User: An asparagine on a helix of ATG12, a ubiquitin-like protein from Phaseolus, sits in the middle of the site this nanobody faces. Here are the sequences, each numbered sequentially, with no antibody scheme.

Target: MSAESPSSVRKVVIHLRATGDAPILKQSKFKIAGTDKFAKVIDFLRRQLHRETLFVYVNSAFSPNPDELVIDLFNNFGFDGKLVVNYACSMAWG

Starting nanobody: DVQLQASGGGSVQAGGSLRLSCVASQNIDSFNSLGWYRQVPGSQRERVALIYRGQISYAGSVEGRFTISRDNAKNSIYLQMNNLKPEDSAVYYCRAGSKSFYWGQGTQVTVSS

Backbone model:
């Protein structure tokens, strides 16, 4: 019962950070439901950059599976109330 | 309920080493997340080192100097800290779990110049 309360609609602040040759997006911060899958962040990036191939990672080099829950990523990689998600258009950036 | 007992902190001169240990009250083999965090008064607890789904990562400020490891037979998580700097001074906490997370009580690390 209480699991369906407002706590089940927990939002995670996503901070998108361009790396390498990727363009900086005008909107780099947004909220997403913790129950959403990481695929939703990847799809947002693909649509904004008009690209199907992107390299998306958290921390220094961890590339989450698209099926990973956003709240799980936040609980493991989040800092200062947000989850920083790096993106690049090519792997050559290192 | 899982209990974590952290130890190994202490005082050391800059450039020195310490090894932190964290013993769990039950098996840690199935936990998705095993990590070390640190906190100075007035600041948020920050991630230092993490084993997540078997992949290891570090905060940039400690990469190359700190090593996280685990010993499942001893239900233990370790943090080897080399080349310590005054800015590494903090209370260090271990954390473990998957959906629910359990914290150790912390162990103080003090690095003097």
């Amino acid at each position: 019962m209480s699991a369906e309360s407002p706590s089940s609609v927990r939002k995670v602040v996503i901070h998108l950070r361009a790396t390498g040759d990727a363009p900086i997006l005008k909107q780099s911060k947004f909220k997403i439901a913790g129950t959403d899958k990481f695929a939703k962040v990847i799809d947002f990036l693909r649509r904004q950059l008009h690209r199907e191939t992107l390299f998306v990672y958290v921390n220094s080099a961890f590339s989450p599976n698209p099926d990973e829950l956003v709240i799980d990523l936040f609980n493991n990689f989040g800092f200062d109330g947000k989850l920083v998600v790096n993106y690049a258009c090519s792997m050559a950036w290192g | 309920d899982v209990q974590l007992q952290a130890s190994g902190g202490g005082s050391v001169q800059a450039g020195g080493s310490l090894r932190l240990s964290c013993v769990a009250s039950q098996n840690i083999d199935s936990f998705n997340s095993l990590g070390w965090y640190r906190q100075v008064p007035g600041s948020q607890r920050e991630r230092v080192a993490l084993i997540y789904r078997g992949q290891i990562s570090y905060a940039g400020s400690v990469e190359g100097r700190f090593t996280i490891s685990r010993d499942n037979a001893k239900n233990s998580i370790y943090l080897q800290m080399n080349n310590l700097k005054p800015e590494d001074s903090a209370v260090y906490y271990c954390r473990a779990g998957s959906k629910s997370f359990y914290w150790g009580q912390g162990t103080q690390v003090t690095v003097s110049s």

What surrounds that asparagine?

Model: It is the target's Asn76, with Asp72, Asn75 and Phe77 in helical structure and Asn59, Phe62 and Glu68 in nearby loops. All structures and outcomes here are computed, and none is measured.

The binder's Ser33 and Arg95 hydrogen-bond to Asn76, while its Leu50 and Tyr52 lie against it. The binder's framework Arg47 bonds to the target backbone at Asn76 and Phe77. This starting design is the incumbent, the best so far.

User: Does the design with Ser33→Val and Ser57→Thr bind less well than the incumbent?

Model: Yes, far less well in the prediction. Ser33 in CDR1 bonds to the target's Asn76, and Ser57 in CDR2 to its Asn59. Valine has no hydroxyl, and both replacements add branching near the backbone. No reliable complex emerges, and either substitution could be responsible.

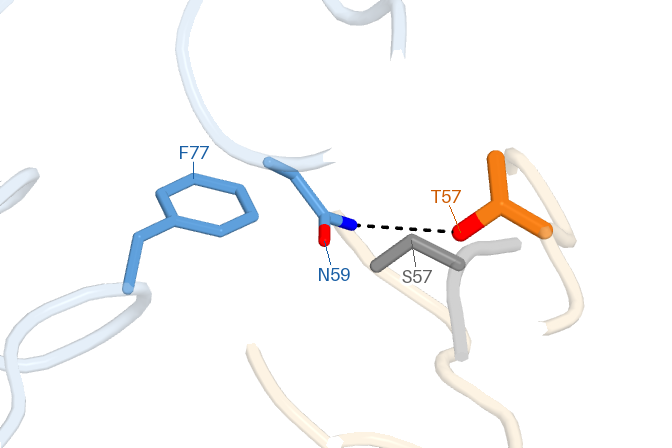
Ser57→Thr near the target's Asn59 and Phe77, with the old side chain gray, the new one orange and target residues blue. The close-ups each come from a single predicted structure, whose polar contacts are dashed; the description keeps to bonds found in a majority of the models.

User: Give a verdict on Tyr52→Trp with Phe101→Ser: tighter, looser or the same?

Model: Predicted looser. Tyr52 in CDR2 rests against the target's Phe62, Glu68, Asn76 and Phe77 and hydrogen-bonds to Glu68. Phe101 in CDR3 covers the target's Asn75. One ring grows and the other disappears, but the placement is too uncertain to show which matters.

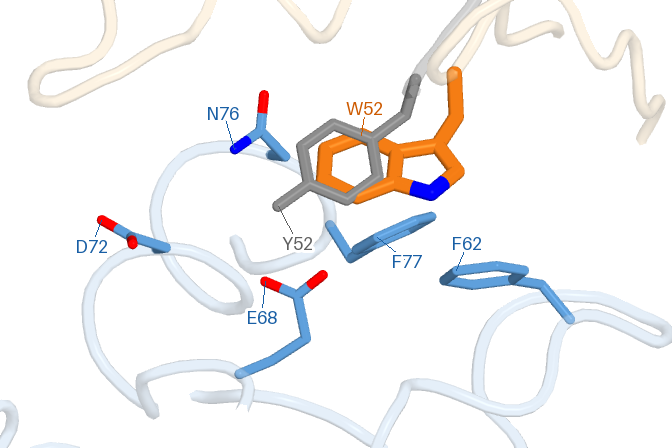
Tyr52→Trp among the target's Phe62, Glu68, Asn76 and Phe77.

User: How would Ser57→Phe change engagement with the target?

Model: It greatly strengthens predicted engagement. Serine's bond to the target's Asn59 gives way to a ring nestled against the target's Phe62 and Phe77, and the binder's Arg47 now bonds to Asn59. Covering aromatic surface while Asn59 keeps a partner plausibly explains the gain. This becomes the incumbent.

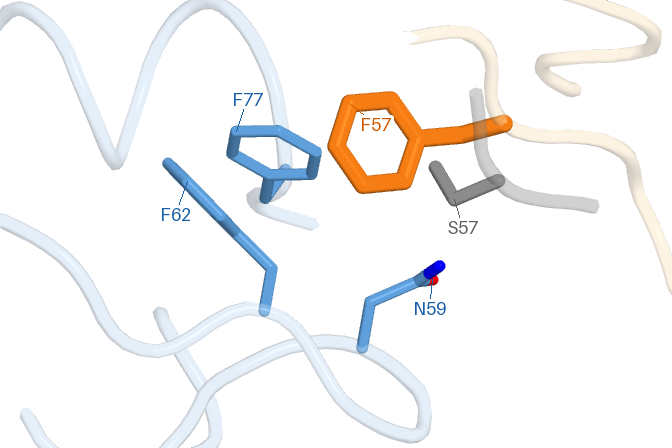
Ser57→Phe beside the target's Asn59, Phe62 and Phe77.

User: True or false: Lys99→Thr would favor binding over the incumbent.

Model: False; predicted binding is about the same. This CDR3 lysine forms a salt bridge with the target's Asp72 in the starting design, but has no lasting contact in the incumbent. Neither does threonine, so lysine stays.

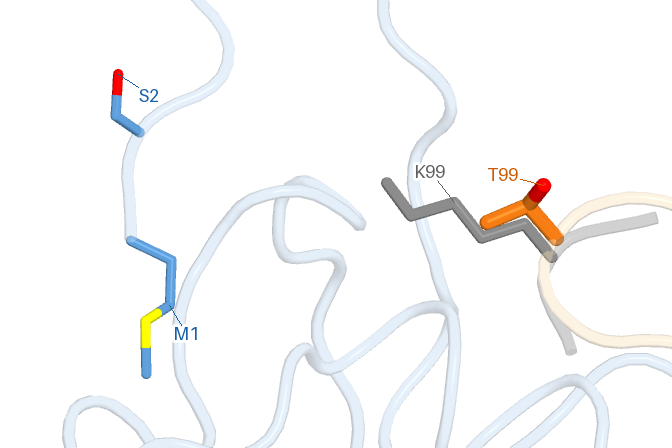
Lys99→Thr with the target's Met1 and Ser2.

User: Would a design with Ser33→Thr and Arg53→Leu be preferred?

Model: No, the incumbent is predicted to bind far better. Its Arg53, in CDR2, forms salt bridges with the target's Glu68 and Asp72, which leucine cannot do. Threonine may also disturb the bond from position 33 to the target's Asn76. Without a dependable structure, these explanations remain inseparable.

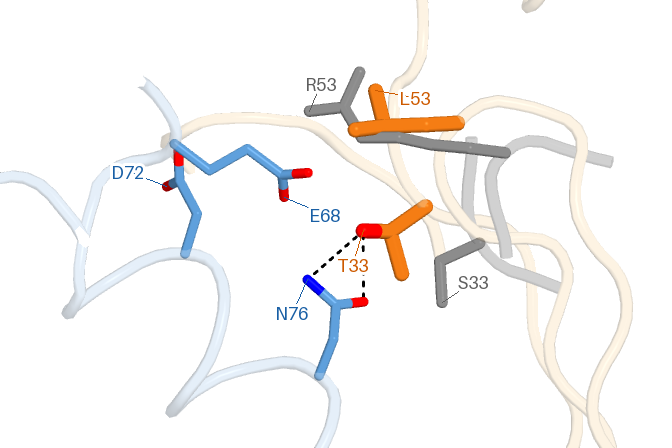
Arg53→Leu and Ser33→Thr near the target's Glu68, Asp72 and Asn76.

User: Does Ser33→Arg with Tyr52→Phe bind less well?

Model: Yes, the computed loss is large. Arginine puts a long, charged chain where little serine meets the target's Asn76, and phenylalanine lacks the hydroxyl that reaches its Glu68. Crowding is plausible, though the design finds no convincing position.

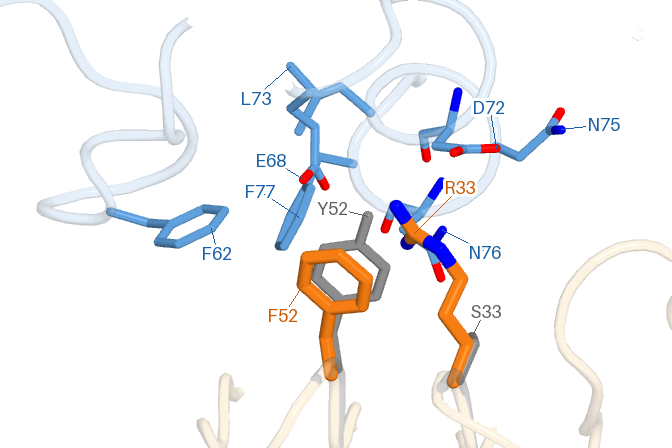
Tyr52→Phe and Ser33→Arg, overlaid on the earlier pose, near the target's Phe62, Glu68 and Asn76.

User: Tighter, looser or the same for Leu50→Thr?

Model: Much looser, as modelled. Leu50 in CDR2 presses against the target's Phe77, and with threonine the binding arrangement becomes uncertain. A shorter, more polar side chain probably covers that ring poorly.

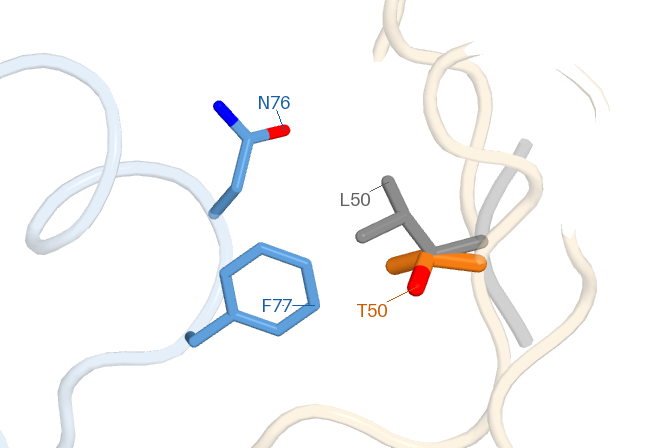
Leu50→Thr next to the target's Asn76 and Phe77.

User: How would Tyr52→Val with Arg95→Lys change engagement?

Model: It sharply weakens predicted engagement. Valine is unlikely to span the surface tyrosine covers, from the target's Phe62 to its Phe77. Lysine keeps the charge of Arg95 in CDR3, but lacks the branched tip that bonds to the target's Asn76 and Asn75 backbone. No trustworthy complex shows which loss dominates.

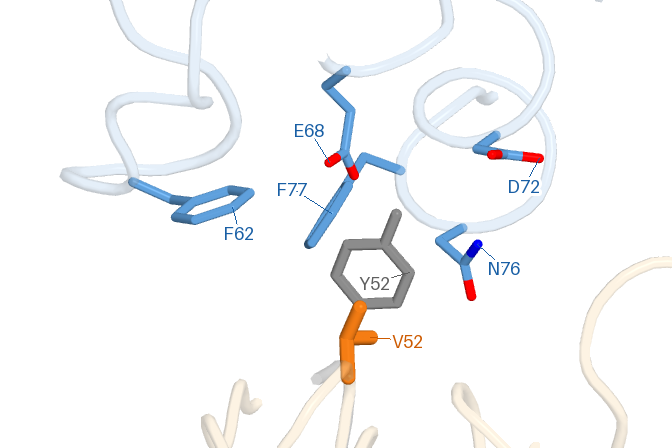
Tyr52→Val, overlaid on the earlier pose, among the target's Phe62, Glu68, Asn76 and Phe77.

User: True or false: Leu50→Arg with Gln55→Leu would favor binding.

Model: False; the prediction strongly disfavors it. These CDR2 positions touch the target's Phe77 and Phe62, respectively. Arginine brings a charge to a nonpolar contact, which looks harder to accommodate than leucine beside Phe62. That is only inference, since the docking is unresolved.

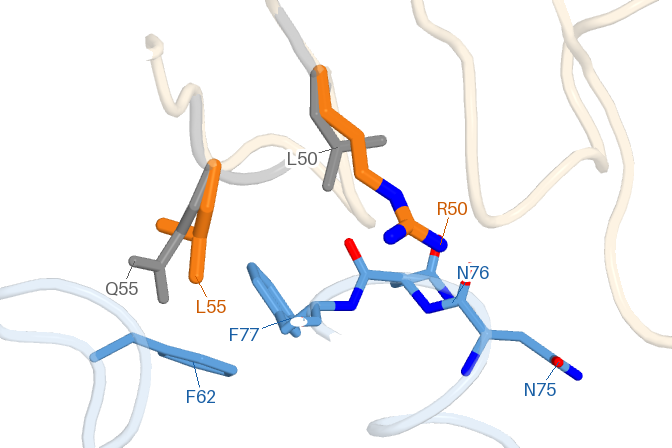
Leu50→Arg and Gln55→Leu, overlaid on the earlier pose, near the target's Phe62 and Phe77.

User: Would Ser33→Pro with Arg95→Tyr be preferred?

Model: No, the incumbent's predicted binding is far better. Both original side chains hydrogen-bond to the target's Asn76. Proline cannot donate a bond, and tyrosine is unlikely to reproduce arginine's geometry. The model offers no credible alternative arrangement.

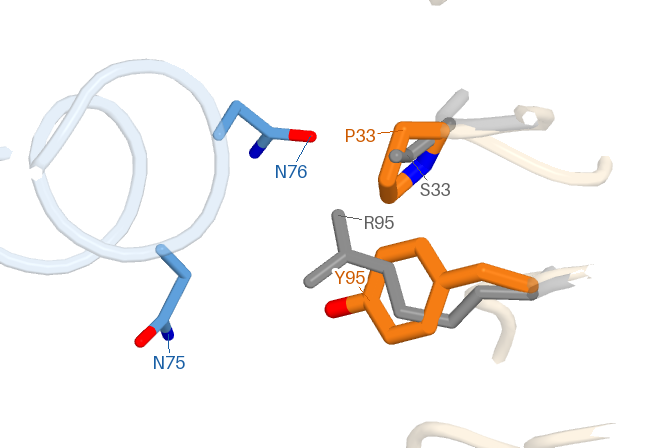
Arg95→Tyr and Ser33→Pro, overlaid on the earlier pose, beside the target's Asn75 and Asn76.

User: Does Tyr52→Asn with Phe57→Val bind less well?

Model: Yes, far less well by prediction. Both original rings lean on the target's Phe62 and Phe77. The smaller replacements probably leave that patch exposed, although their own contacts cannot be established.

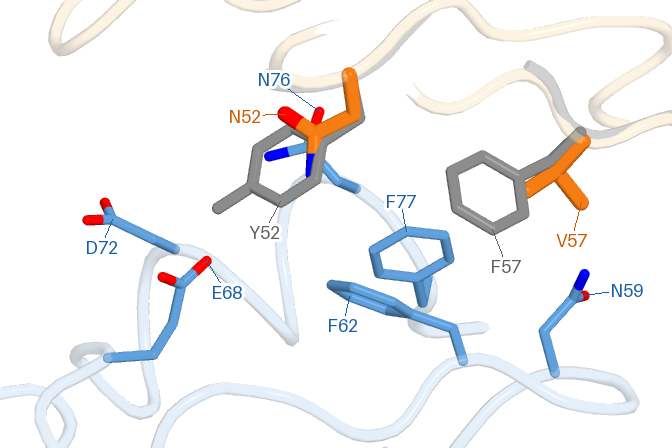
Tyr52→Asn and Phe57→Val, overlaid on the earlier pose, near the target's Phe62, Glu68 and Phe77.

User: What is the verdict on Ser33→Thr alone?

Model: Predicted much looser. Threonine retains a hydroxyl that could bond to the target's Asn76, yet the complex loses definition. Its extra methyl may crowd the contact or misdirect the hydroxyl. This also means the earlier pairing with Arg53→Leu says little about position 53.

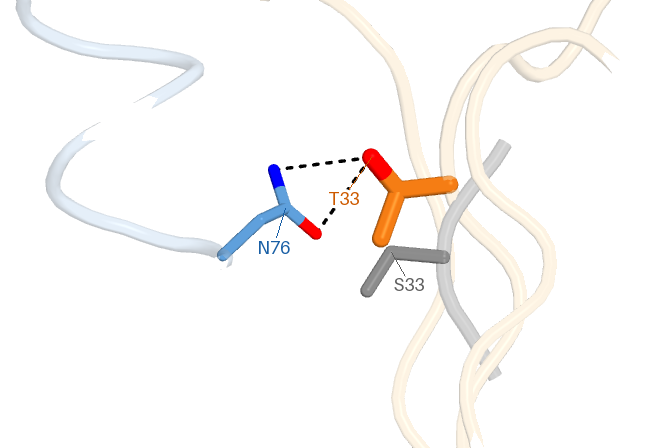
Ser33→Thr beside the target's Asn76.

User: How would Tyr52→Glu with Phe57→Met change engagement?

Model: Computed engagement drops steeply. Glutamate puts a negative charge near the target's Glu68, and flexible methionine replaces a flat ring against its Phe62 and Phe77. Repulsion and poorer packing are both possible, with no settled structure to distinguish them.

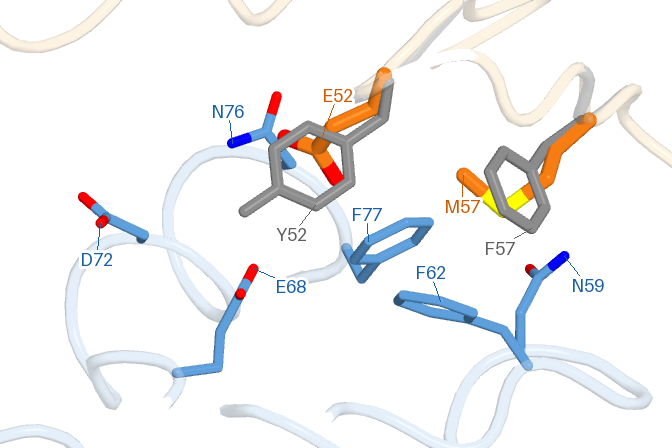
Tyr52→Glu and Phe57→Met, overlaid on the earlier pose, near the target's Phe62, Glu68 and Phe77.

User: True or false: Arg95→Lys alone would favor binding.

Model: False; it is predicted to disfavor binding strongly. Lysine keeps the hydrogen bond to the target's Asn75 backbone but loses the one to Asn76. Charge alone appears insufficient: arginine's broad guanidinium group can serve both residues together.

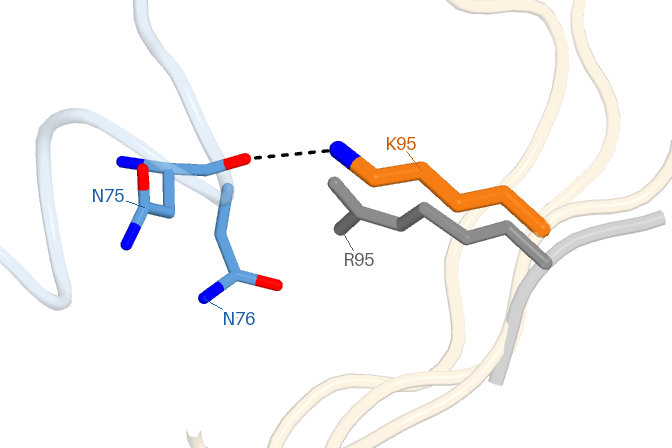
Arg95→Lys beside the target's Asn75 and Asn76.

User: Would Phe57→Trp with Arg95→Lys be preferred?

Model: No, the incumbent is expected to bind far better. The design alters the ring facing the target's Phe62 and Phe77 and the donor facing its Asn75 and Asn76, and has no clear placement. Lysine is already costly alone, so tryptophan's effect cannot be read here.

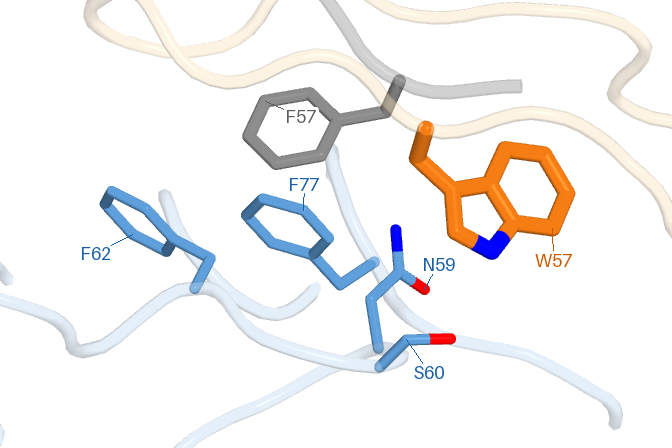
Phe57→Trp near the target's Asn59, Phe62 and Phe77.

User: Does Phe57→Arg with Lys99→Glu bind less well?

Model: Yes, the predicted decline is large. Arginine puts a charge against the target's Phe62 and Phe77. Lys99 has no stable contact to lose, though glutamate could repel the target's Asp72. With the pose in doubt, neither explanation is established.

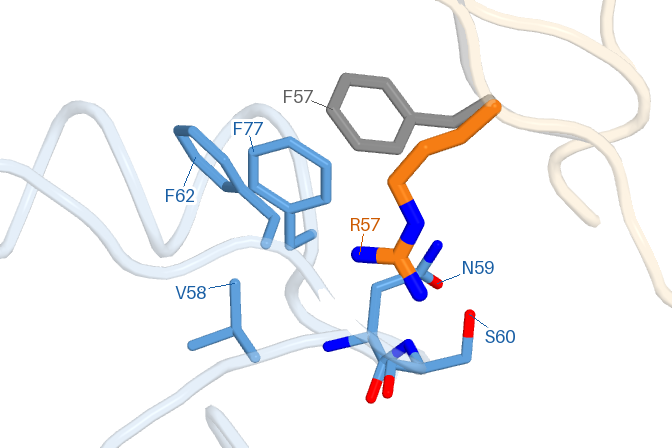
Phe57→Arg, overlaid on the earlier pose, near the target's Asn59, Phe62 and Phe77.

User: Tighter, looser or the same for Tyr52→Trp with Lys99→Thr?

Model: Predicted tighter. Tryptophan gives up the hydrogen bond to the target's Glu68 but still lies against its Phe62, Glu68, Asn76 and Phe77, and now reaches its Leu73. Thr99 has no regular partner. Elsewhere, the binder's Gln44 meets the target's Asp80, while its Arg53 stops packing against Glu68.

Because Lys99→Thr alone changes little, the larger ring is the likelier source of the gain. Its earlier poor showing comes with Ser101 and without Phe57. Both substitutions enter the incumbent.

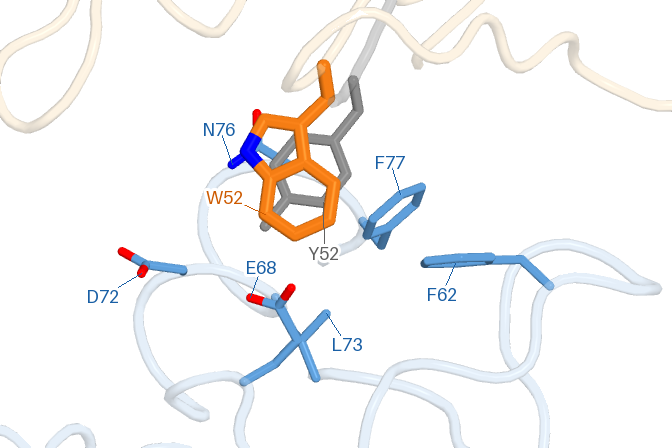
Tyr52→Trp among the target's Phe62, Glu68, Leu73, Asn76 and Phe77.

User: How would Phe57→Trp with Tyr58→Leu change engagement?

Model: It greatly weakens predicted engagement. Trp57 touches the target's Asn59 and Phe77 but no longer its Phe62. In CDR2, Tyr58 only grazes the target's Asn59, and leucine makes no persistent contact. Losing Phe62 is a plausible cause, though Tyr58 might also support the binder's loop.

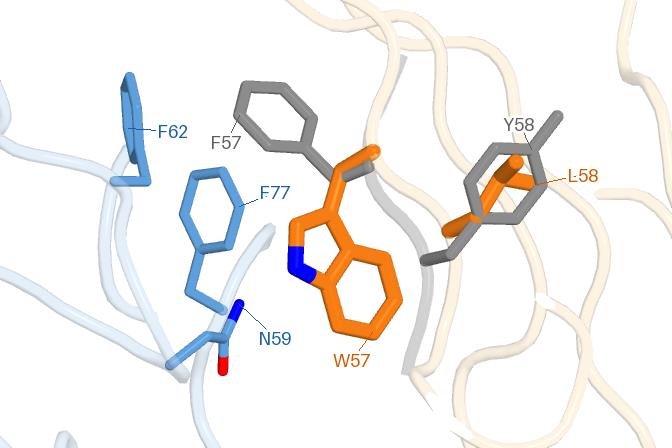
Phe57→Trp and Tyr58→Leu near the target's Asn59, Phe62 and Phe77.

User: True or false: Ser98→Asn with Phe101→Leu would favor binding.

Model: True, according to the prediction. Leu101 covers the target's Asn75 as phenylalanine does, and neither residue at CDR3 position 98 holds a contact, so these positions do not directly explain the gain.

Elsewhere, the binder's Thr99 gains a hydrogen bond to the target's Asp72, and its Arg53 and Gln55 settle against Glu68 and Phe62, respectively. Binder-to-target contacts from Gln44 to Asp80 and Trp52 to Leu73 disappear, as does Arg53's salt bridge to Asp72. CDR3 may be repositioning, but neither substitution can claim the credit alone. Both are kept.

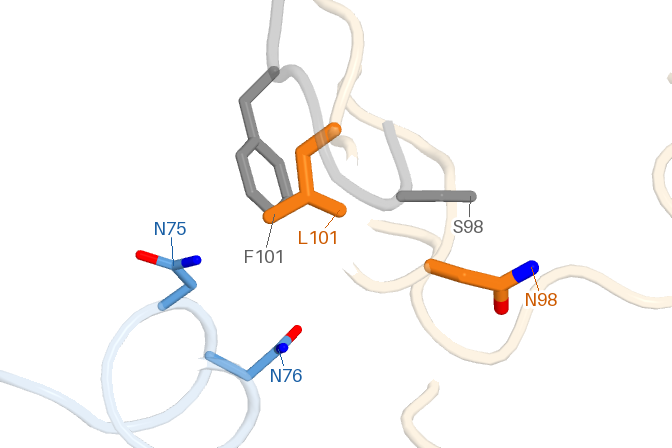
Phe101→Leu and Ser98→Asn near the target's Asn75 and Asn76.

User: Which design is best overall?

Model: That last one, carrying Tyr52→Trp, Ser57→Phe, Ser98→Asn, Lys99→Thr and Phe101→Leu. It is predicted to bind far better than the start, with a confidently modelled interface.

Final nanobody: DVQLQASGGGSVQAGGSLRLSCVASQNIDSFNSLGWYRQVPGSQRERVALIWRGQIFYAGSVEGRFTISRDNAKNSIYLQMNNLKPEDSAVYYCRAGNTSLYWGQGTQVTVSS

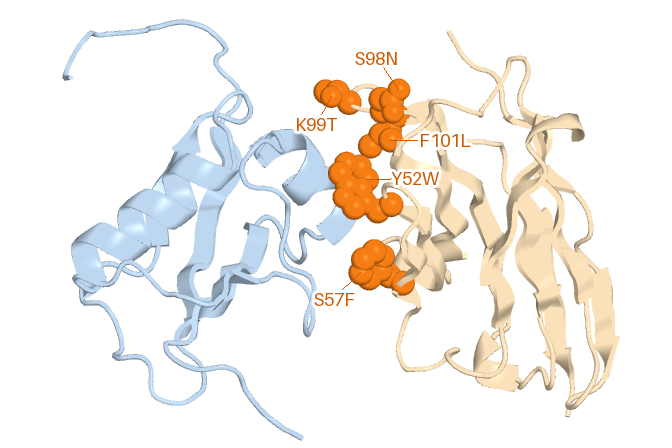
The final complex, with the target pale blue, the binder pale orange and side chains that differ from the start shown as orange spheres.

User: What does this target want from a binder?

Model: The predictions favor precise hydrogen bonding to the target's Asn76, surrounded by nonpolar packing. The binder's small Ser33 and its Arg95 supply those bonds, with Arg95 also reaching the Asn75 backbone. The target's Phe62 and Phe77 suit aromatic rings, Trp52 and Phe57 in the binder, with Leu50 helping to cover Phe77.

Around the edge, the favored design pairs binder Arg47 with target Asn59, Arg53 with Glu68, Gln55 with Phe62, Thr99 with Asp72 and Leu101 with Asn75, although their separate contributions are less certain.

The clearest things to avoid are threonine at binder positions 33 or 50 and lysine at 95, each a large predicted loss by itself. Small or charged replacements for the rings at 52 and 57, and tryptophan at 57, also fare poorly, though that evidence comes from combined substitutions.